# Mutating an antibody Fv against a Paraburkholderia DUF2188 domain-containing protein

Target, the DUF2188 domain-containing protein: MTEEQKQTYALDPANKGWIVGWAVVRNSHWDLAGLFPAEEEVEAARSKLAGTYEVRHGSRKLGSNDFIGS

Starting Fv, with heavy (HC) and light (LC) chains each numbered sequentially: VH: QVQLVQSGAEVKKPGSSVKVSCKSSGGSVKYDPISWVRQAPGQGLDWMGGIELYKGTTAYAQKFQGRVTISADIFSNTAYMELNSLTSEDTAVYFCARGRYYQNFLFFDVWGQGTTVTVSS VL: QSALTQPPAVSGTPGQRVTISCSGSDSNIGSSAVNWYQQFPGTAPKLLIYSNDRRPSVVPDRFSGSKSGTSASLAISGLQSEDEAEYYCAASDPGGIGYVFGGGTQLTVL

This is the structural model for those sequences.
């Protein structure tokens, strides 16, 4: 994780090495297309993708597709 | 921390209905999936259905389709399960549970304390 | 009958390792992740394992899960008397809120 990434994303206090953000995900065949620090940024990104992508708030483990959200 | 607090025990007559509430604190019924699971005396866990308000989806197990209605109210941060046309076989403990997704796979990390519903004539 | 089949009962003695099996099909375990729940009499279920083998931080590491093909297993090492409880496997529909529990397994510690 770069110093800019650390300054942009909140750390997940319950999961060491995980960052908190707003994710663009696809459920039918799992894909984590992006993670954004703010809610207003994520909808712009989601709108550029197929309608099967949705927004979720949660935590991502750095360097992987591990994600826990609502 | 997220907590789910359910309404109190109910004694009902056959043919009537029951509506159980599940108030979330520390979480949100708007964003958190909420499921209802019942357990008859001496029996296993029986998933009844669930709701995801922000996605506009509700799902019910086939066994309960047509008799159960699951809803949620954002203002009170409370989910509800209503079961109609009760029989003695509906005597059970009814749990609500808050879901999270690991990737696209649901699991329940927070459970309500359970609500005992007794159906007797 | 549940779509997920568990043995009705298993037993062990303190200090032993026991396993609880969960058998399903391509449409559930084969295409999804398996979760495990522990339930003591008169209480709500508690999450033990999610996504086949992931453990919440509050769950002791002597609990472990695994999945192979259409079957899953919960293992309990260093068995303790307080592990006597009912155990449920479960699986979700991928990408949705649909869910199914196994029939449950009563663990007795002798």
């Amino acid at each position: 994780m770069t110093e800019e990434q650390k300054q942009t994303y909140a750390l997940d206090p319950a999961n060491k090495g995980w960052i908190v953000g707003w994710a663009v995900v696809r459920n039918s065949h799992w894909d984590l297309a992006g993670l954004f620090p703010a809610e207003e940024e994520v909808e712009a990104a989601r709108s550029k993708l197929a309608g099967t992508y949705e927004v979720r708030h949660g935590s991502r483990k750095l360097g992987s597709n591990d994600f826990i959200g609502s | 921390q997220v907590q789910l607090v359910q309404s109190g025990a109910e004694v009902k007559k056959p043919g009537s209905s029951v509506k159980v509430s599940c108030k979330s604190s520390g979480g949100s019924v708007k964003y958190d999936p909420i499921s209802w699971v019942r357990q008859a005396p001496g029996q296993g866990l029986d998933w009844m259905g669930g709701i995801e308000l922000y996605k506009g989806t509700t799902a019910y197990a086939q066994k309960f389709q047509g008799r159960v209605t699951i809803s949620a109210d954002i203002f009170s941060n409370t989910a509800y399960m209503e079961l109609n046309s009760l029989t003695s076989e509906d005597t059970a403990v009814y749990f609500c549970a808050r879901g999270r997704y690991y990737q696209n796979f649901l699991f329940f990390d927070v459970w309500g304390q359970g609500t005992t519903v007794t159906v007797s004539s | 009958q549940s779509a997920l089949t568990q043995p009705p009962a298993v037993s062990g003695t303190p200090g032993q390792r026991v396993t609880i099996s969960c058998s399903g099909s391509d449409s559930n375990i084969g295409s999804s992740a398996v979760n495990w729940y522990q339930q003591f009499p008169g209480t709500a279920p508690k999450l033990l394992i999610y996504s086949n083998d992931r453990r919440p931080s509050v769950v002791p590491d002597r609990f472990s899960g695994s999945k192979s093909g259409t079957s899953a297993s919960l293992a309990i090492s260093g068995l303790q008397s307080e592990d006597e409880a009912e155990y449920y496997c479960a699986a979700s529909d991928p990408g949705g809120i649909g869910y199914v529990f196994g029939g449950g397994t009563q663990l007795t510690v002798l």

Nothing here was measured; every structure and outcome is a prediction.

## 1. HC p.Tyr102Glu

Following HC p.Tyr102Glu, predicted binding fell sharply, and no reliable complex emerged. In CDR-H3, the tyrosine had hydrogen-bonded to target Asp66 and packed against it and Ile68. Glutamate probably both removed that packing and brought a negative charge up to the aspartate. The starting design remained the template, the best design so far.

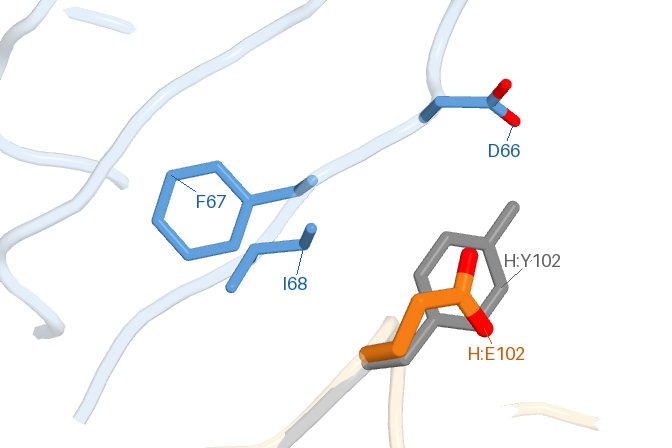
HC p.Tyr102Glu beside target Asp66, Phe67 and Ile68, with the old side chain gray, the new one orange and the target blue. These views use one predicted model apiece and draw its polar contacts as dashes; the text goes by what most predictions agree on, which may be fewer bonds.

## 2. LC p.Tyr50Lys

Versus the template, LC p.Tyr50Lys was predicted to bind about equally well. The framework tyrosine had rested on target Ile68, which lysine only grazed. HC Tyr102 picked up target Trp18, and HC Gln103 traded a hydrogen bond to target Asn65 for one to Asp66, perhaps compensating. The mutation was not kept.

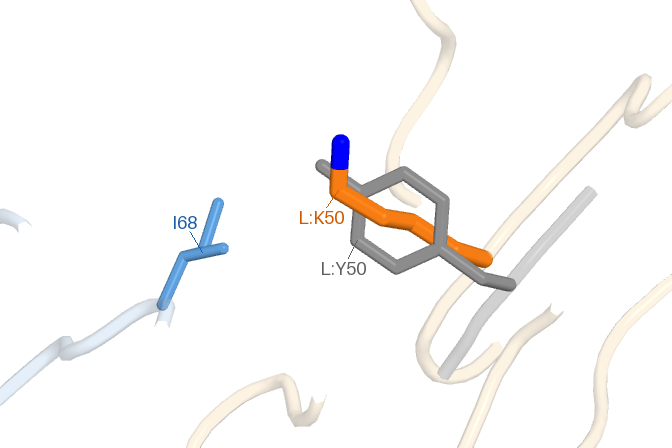
LC p.Tyr50Lys beside target Ile68.

## 3. HC p.Pro33Asp/p.Tyr101Phe/p.Tyr102Gly/p.Gln103Glu

When HC p.Pro33Asp/p.Tyr101Phe/p.Tyr102Gly/p.Gln103Glu was introduced, the computed verdict was severe impairment, with no dependable pose. HC residues 101 to 103 had gripped the target's Asp66 to Ser70 stretch, partly backbone to backbone. Glycine removed a packing ring and glutamate added charge near target Asp66, but neither could be blamed individually.

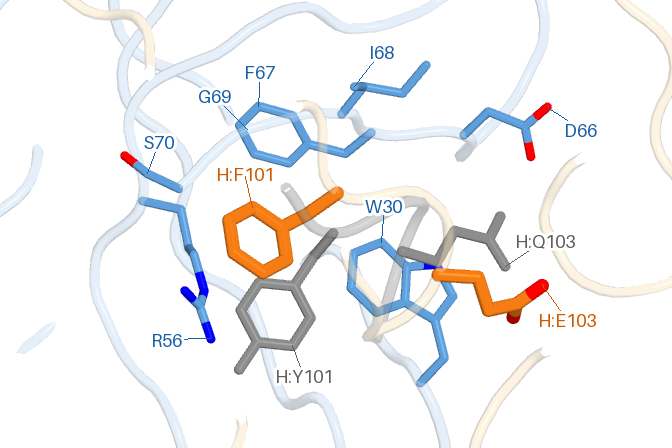
HC p.Tyr101Phe/p.Gln103Glu with target Trp30, Arg56 and Asp66 to Ser70.

## 4. HC p.Tyr31His

Our model estimated that HC p.Tyr31His left binding essentially unchanged. Both rings at this CDR-H1 position merely brushed target Ser70, so little seemed to be at stake. HC Phe107 gained packing on target Ile68, but the template stayed.

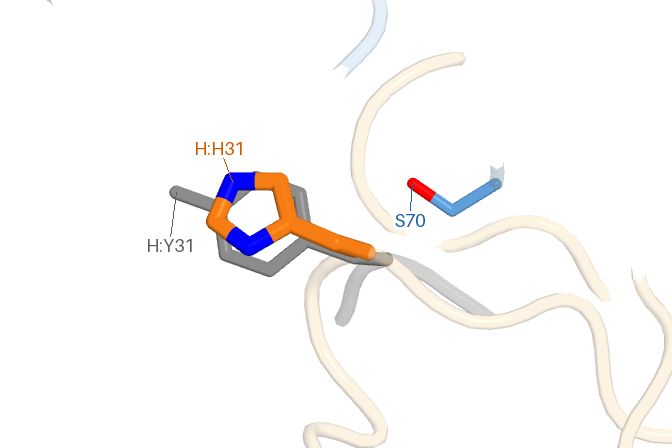
HC p.Tyr31His near target Ser70.

## 5. HC p.Arg100Ser

With HC p.Arg100Ser present, the predicted hold loosened greatly, and the Fv could not be placed reliably. The CDR-H3 arginine had lain against target Ile68 and Gly69 and hydrogen-bonded to the Gly69 backbone. Serine presumably lacked the reach for either job.

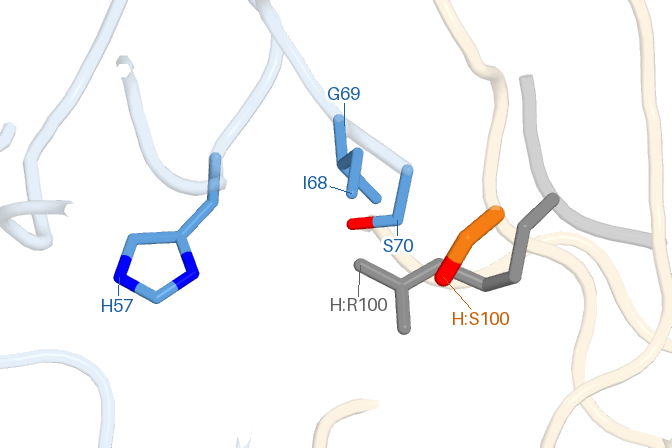
HC p.Arg100Ser with target His57, Ile68, Gly69 and Ser70.

## 6. HC p.Lys55Glu/p.Tyr102Phe/p.Gln103Asn and LC p.Arg54Lys

Following HC p.Lys55Glu/p.Tyr102Phe/p.Gln103Asn and LC p.Arg54Lys, the complex showed improved predicted binding, and this variant became the template.

In CDR-H2, HC Lys55 had paired with target Glu54 but sat near the like-charged Arg56; glutamate formed a salt bridge with target Arg46 instead. Neighboring HC Tyr54 gained a hydrogen bond to target Glu43 and packing on Val55, and HC Pro33 settled against target Ser70.

HC Phe102 kept the packing on target Asp66 and Ile68 without the hydroxyl's hydrogen bond. The shorter HC Asn103 stayed on target Trp30, lost bonds to Arg56 and Asn65, and added one to the Phe67 backbone. LC Lys54 gave up the arginine's salt bridge to target Asp66. The credit belonged to the set as a whole.

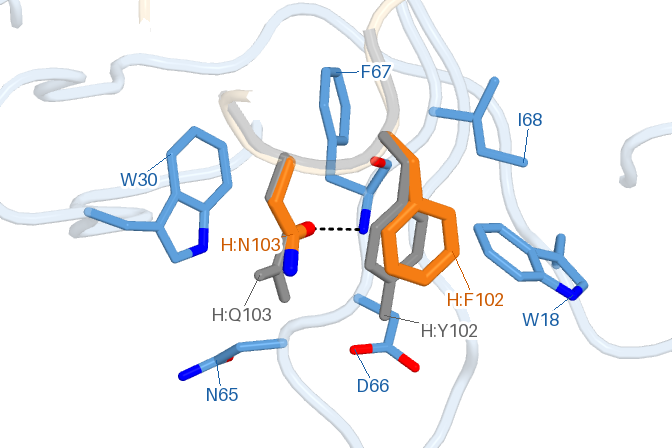
HC p.Tyr102Phe/p.Gln103Asn with target Trp18, Trp30 and Asn65 to Ile68.

## 7. HC p.Glu52Tyr/p.Tyr54Gly/p.Arg100Ser/p.Tyr101Leu

Against the template, HC p.Glu52Tyr/p.Tyr54Gly/p.Arg100Ser/p.Tyr101Leu was predicted to bind far worse, with no trustworthy pose. HC Tyr54 had packed on target Trp22 and Val55 and hydrogen-bonded to the helix residues Glu39 and Glu43, which glycine could not imitate. The serine mutation, already damaging alone, offered another likely cause.

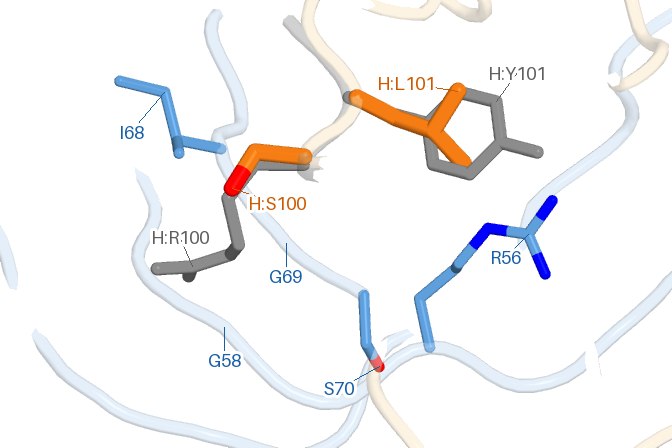
HC p.Arg100Ser/p.Tyr101Leu, overlaid on the template's pose, with target Arg56 and Ile68 to Ser70.

## 8. HC p.Tyr31Asp/p.Asp32Glu/p.Arg100Gln/p.Phe102Trp

Once HC p.Tyr31Asp/p.Asp32Glu/p.Arg100Gln/p.Phe102Trp was introduced, the computed verdict was heavy impairment, and placement became uncertain. The variant removed HC Tyr31, by now packed on target Trp22, and the arginine bonded to target Gly69. Tryptophan may also have crowded target Asp66 and Ile68, though these effects could not be separated.

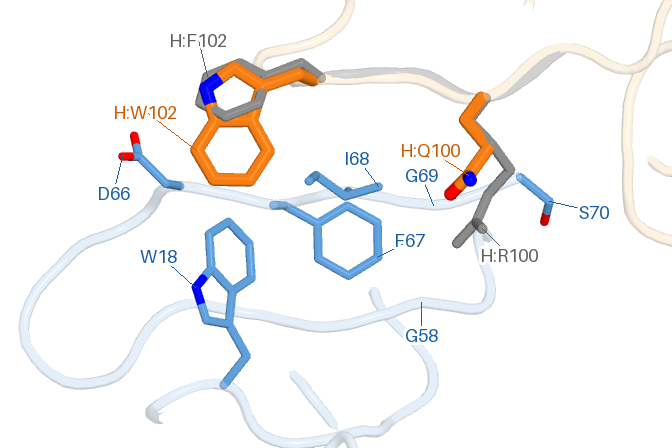
HC p.Arg100Gln/p.Phe102Trp, overlaid on the template's pose, with target Trp18 and Asp66 to Ser70.

## 9. HC p.Phe108Met

Our model estimated that HC p.Phe108Met made no real difference to binding. Neither side chain at this CDR-H3 position held a lasting target contact, and one hydrophobic residue apparently stood in for another. Phenylalanine stayed.

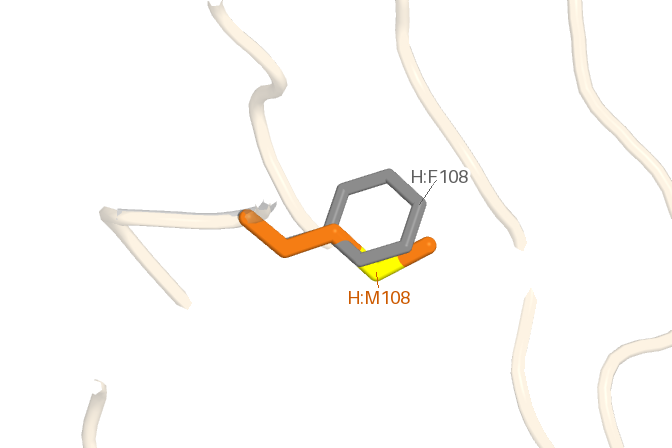
HC p.Phe108Met, with no target residue close enough to draw.

## 10. HC p.Gly99Ala

With HC p.Gly99Ala in place, the predicted hold tightened greatly, making this the new template. Neither residue steadily touched the target, yet HC Glu55 gained a hydrogen bond to the target Val55 backbone, and HC Asn103 gained one to target Asp66. Alanine permits fewer backbone conformations than glycine, so it may have steadied CDR-H3 in a useful shape.

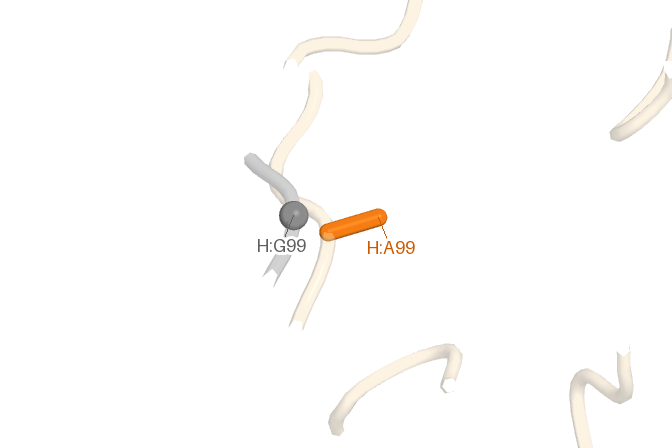
HC p.Gly99Ala, with no target residue within drawing range.

## 11. HC p.Phe107Val

Following HC p.Phe107Val, predicted binding dropped steeply. The CDR-H3 phenylalanine had packed on target Ile68, and valine lost that contact. Covering this hydrophobic strand residue seemed to require a larger side chain.

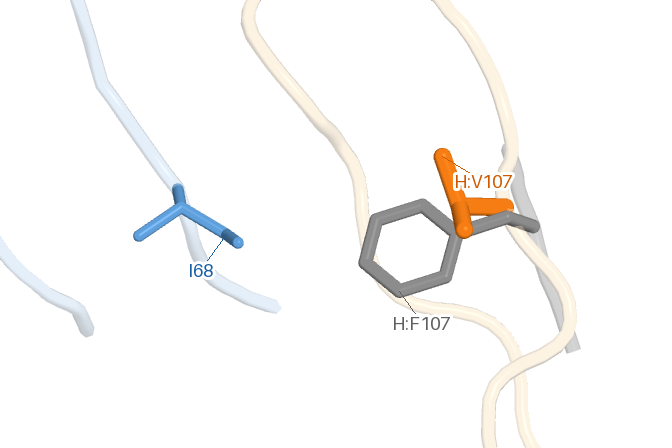
HC p.Phe107Val beside target Ile68.

## 12. HC p.Arg100Phe

Compared with the template, HC p.Arg100Phe was predicted to bind far worse and yielded no credible pose. Arginine had been packing on target Gly69. With both small serine and bulky phenylalanine faring badly, the position seemed to need arginine's flexible reach and polar tip.

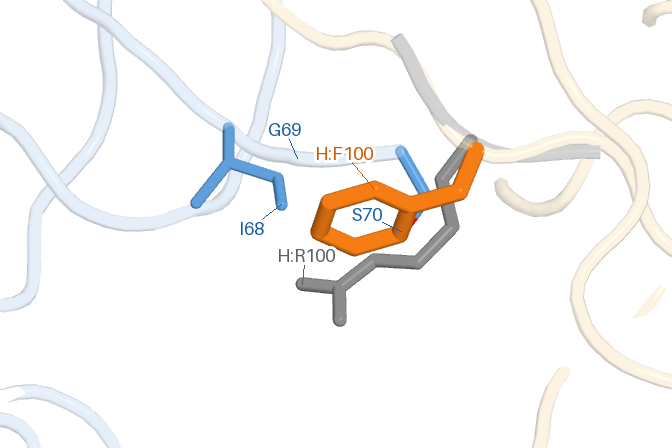
HC p.Arg100Phe, overlaid on the template's pose, with target Ile68, Gly69 and Ser70.

## 13. HC p.Glu52Val

When HC p.Glu52Val was introduced, the computed verdict was major impairment. Valine removed an apparent repulsion with target Glu54, but HC Tyr54 lost its hydrogen bonds to target Glu39 and Glu43, and HC Tyr31 left target Trp22. The CDR-H2 glutamate may have helped position these neighbors.

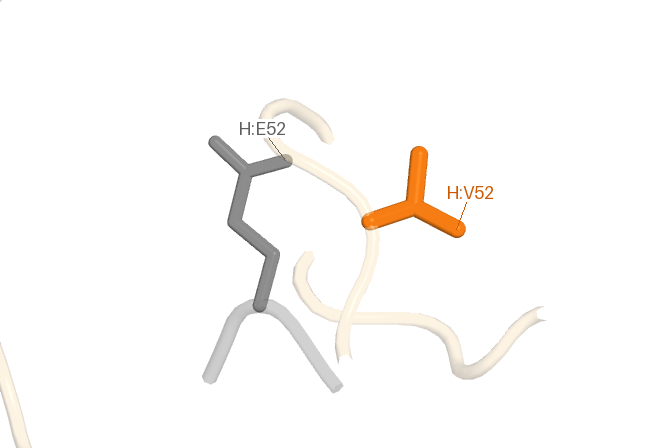
HC p.Glu52Val, with the template overlaid on the variant's pose and no target residue close enough to draw.

## 14. HC p.Asp32Ser

Our model estimated that HC p.Asp32Ser boosted binding, and it was carried forward. Both CDR-H1 residues only skimmed target Ser70, so the benefit looked indirect. HC Arg100 regained its packing on target Ile68 and its bond to the Gly69 backbone, while HC Pro33 lost its packing on target Ser70. Removing a nearby negative charge may have freed the arginine.

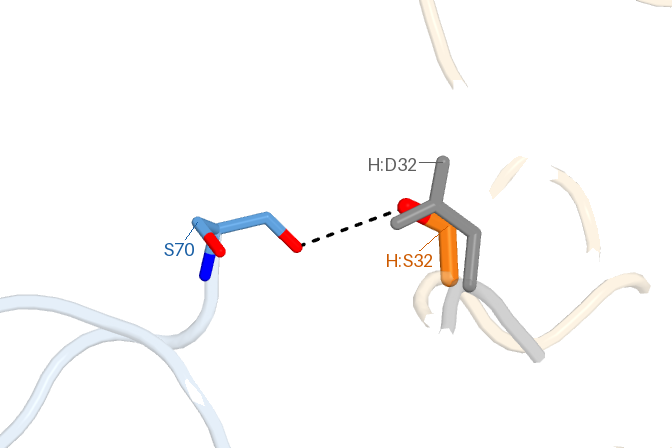
HC p.Asp32Ser near target Ser70.

## 15. HC p.Tyr31Phe/p.Tyr54Phe/p.Arg98Lys/p.Phe102Met

With HC p.Tyr31Phe/p.Tyr54Phe/p.Arg98Lys/p.Phe102Met present, the predicted hold weakened drastically, leaving no convincing complex. HC Phe54 lacked the hydroxyl that had bonded to target Glu39 and Glu43, and methionine replaced a ring lying on target Trp18, Asp66 and Ile68. Either could have contributed, as could the other two mutations.

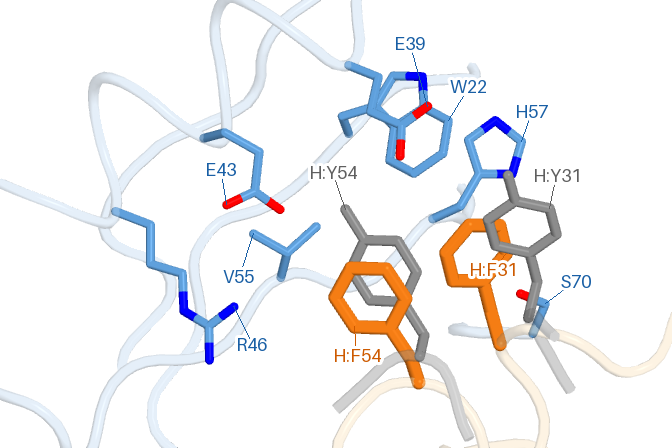
HC p.Tyr31Phe/p.Tyr54Phe with target Trp22, Glu39, Glu43 and Val55.

## 16. HC p.Ser32Pro/p.Glu55Tyr/p.Phe102Leu/p.Asn104Tyr

Following HC p.Ser32Pro/p.Glu55Tyr/p.Phe102Leu/p.Asn104Tyr, predicted binding was much poorer. HC Tyr55 lost the salt bridge to target Arg46, HC Leu102 packed only on target Ile68, and HC Tyr104 lost asparagine's bond to the target Asn27 backbone. HC Tyr54 also let go of target Glu39. New contacts from HC Lys30 to target Trp22, His57 and Ser70 apparently could not compensate.

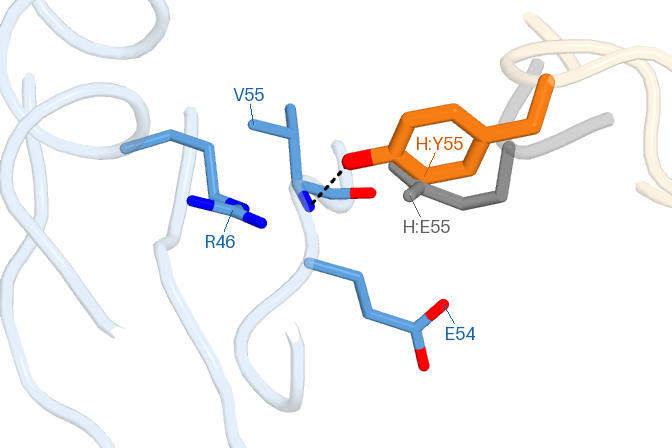
HC p.Glu55Tyr with target Arg46, Glu54 and Val55.

## 17. HC p.Tyr31Phe

Versus the template, HC p.Tyr31Phe was predicted to bind about as well. Either ring packed on target Trp22, suggesting that the hydroxyl was dispensable and that this mutation alone did not explain variant 15. Tyrosine was retained.

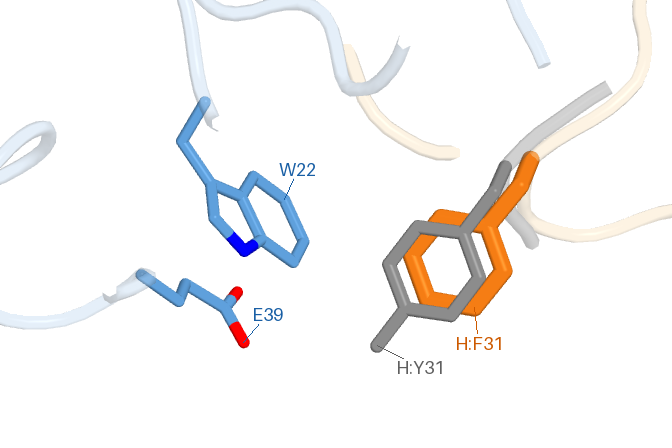
HC p.Tyr31Phe with target Trp22 and Glu39.

## 18. LC p.Tyr50Val

When LC p.Tyr50Val was introduced, the computed verdict was impairment, and the template stood. Valine lost contact with target Ile68, and HC Arg100 lost its packing there and its bond to target Gly69. Since lysine had been tolerated in an earlier template, length may have mattered more than aromaticity.

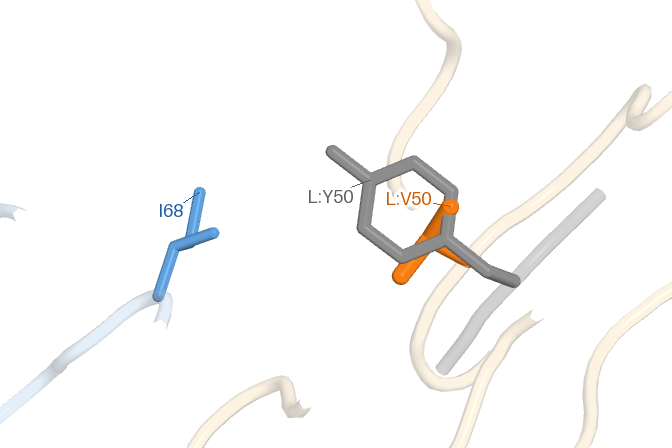
LC p.Tyr50Val beside target Ile68.

## What the target wants

The best design was variant 14, carrying HC p.Asp32Ser/p.Lys55Glu/p.Gly99Ala/p.Tyr102Phe/p.Gln103Asn and LC p.Arg54Lys. It was predicted to bind far better than the starting Fv, with a confidently modelled interface.

Final sequence: VH: QVQLVQSGAEVKKPGSSVKVSCKSSGGSVKYSPISWVRQAPGQGLDWMGGIELYEGTTAYAQKFQGRVTISADIFSNTAYMELNSLTSEDTAVYFCARARYFNNFLFFDVWGQGTTVTVSS VL: QSALTQPPAVSGTPGQRVTISCSGSDSNIGSSAVNWYQQFPGTAPKLLIYSNDKRPSVVPDRFSGSKSGTSASLAISGLQSEDEAEYYCAASDPGGIGYVFGGGTQLTVL

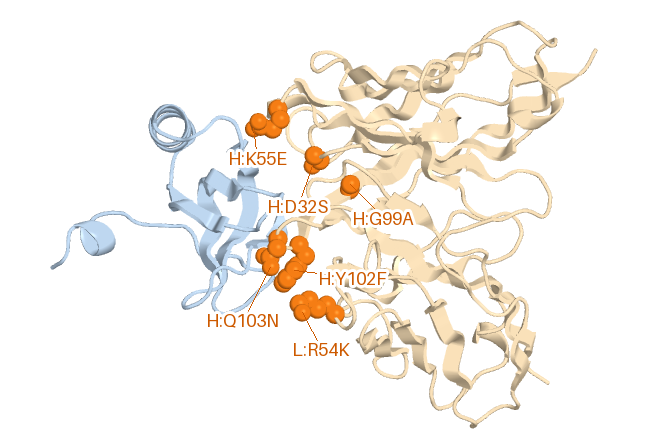
The whole final complex, with the target pale blue, the binder pale orange and side chains that differ from the start as orange spheres.

The predictions favored surrounding target Ile68 with large side chains: arginine at HC 100, phenylalanines at HC 102 and 107, and a long residue at LC 50. HC Tyr101 and Asn103 paired backbone to backbone with target Gly69 and Phe67, while HC Asn103 and Asn104 covered target Trp30.

At a second patch, the favored design offered an aromatic ring at HC 31 for target Trp22, a hydroxyl-bearing HC Tyr54 for target Glu39 and Glu43, and an acidic HC Glu55 for target Arg46, although the last two were never mutated alone. Behind these contacts, the predictions preferred HC Ala99, Ser32 and Glu52.

They argued against an acid at HC 102, replacing HC Arg100, shrinking HC Phe107 or LC Tyr50 to valine, and assuming that HC Glu52 was expendable because it sat near a like charge.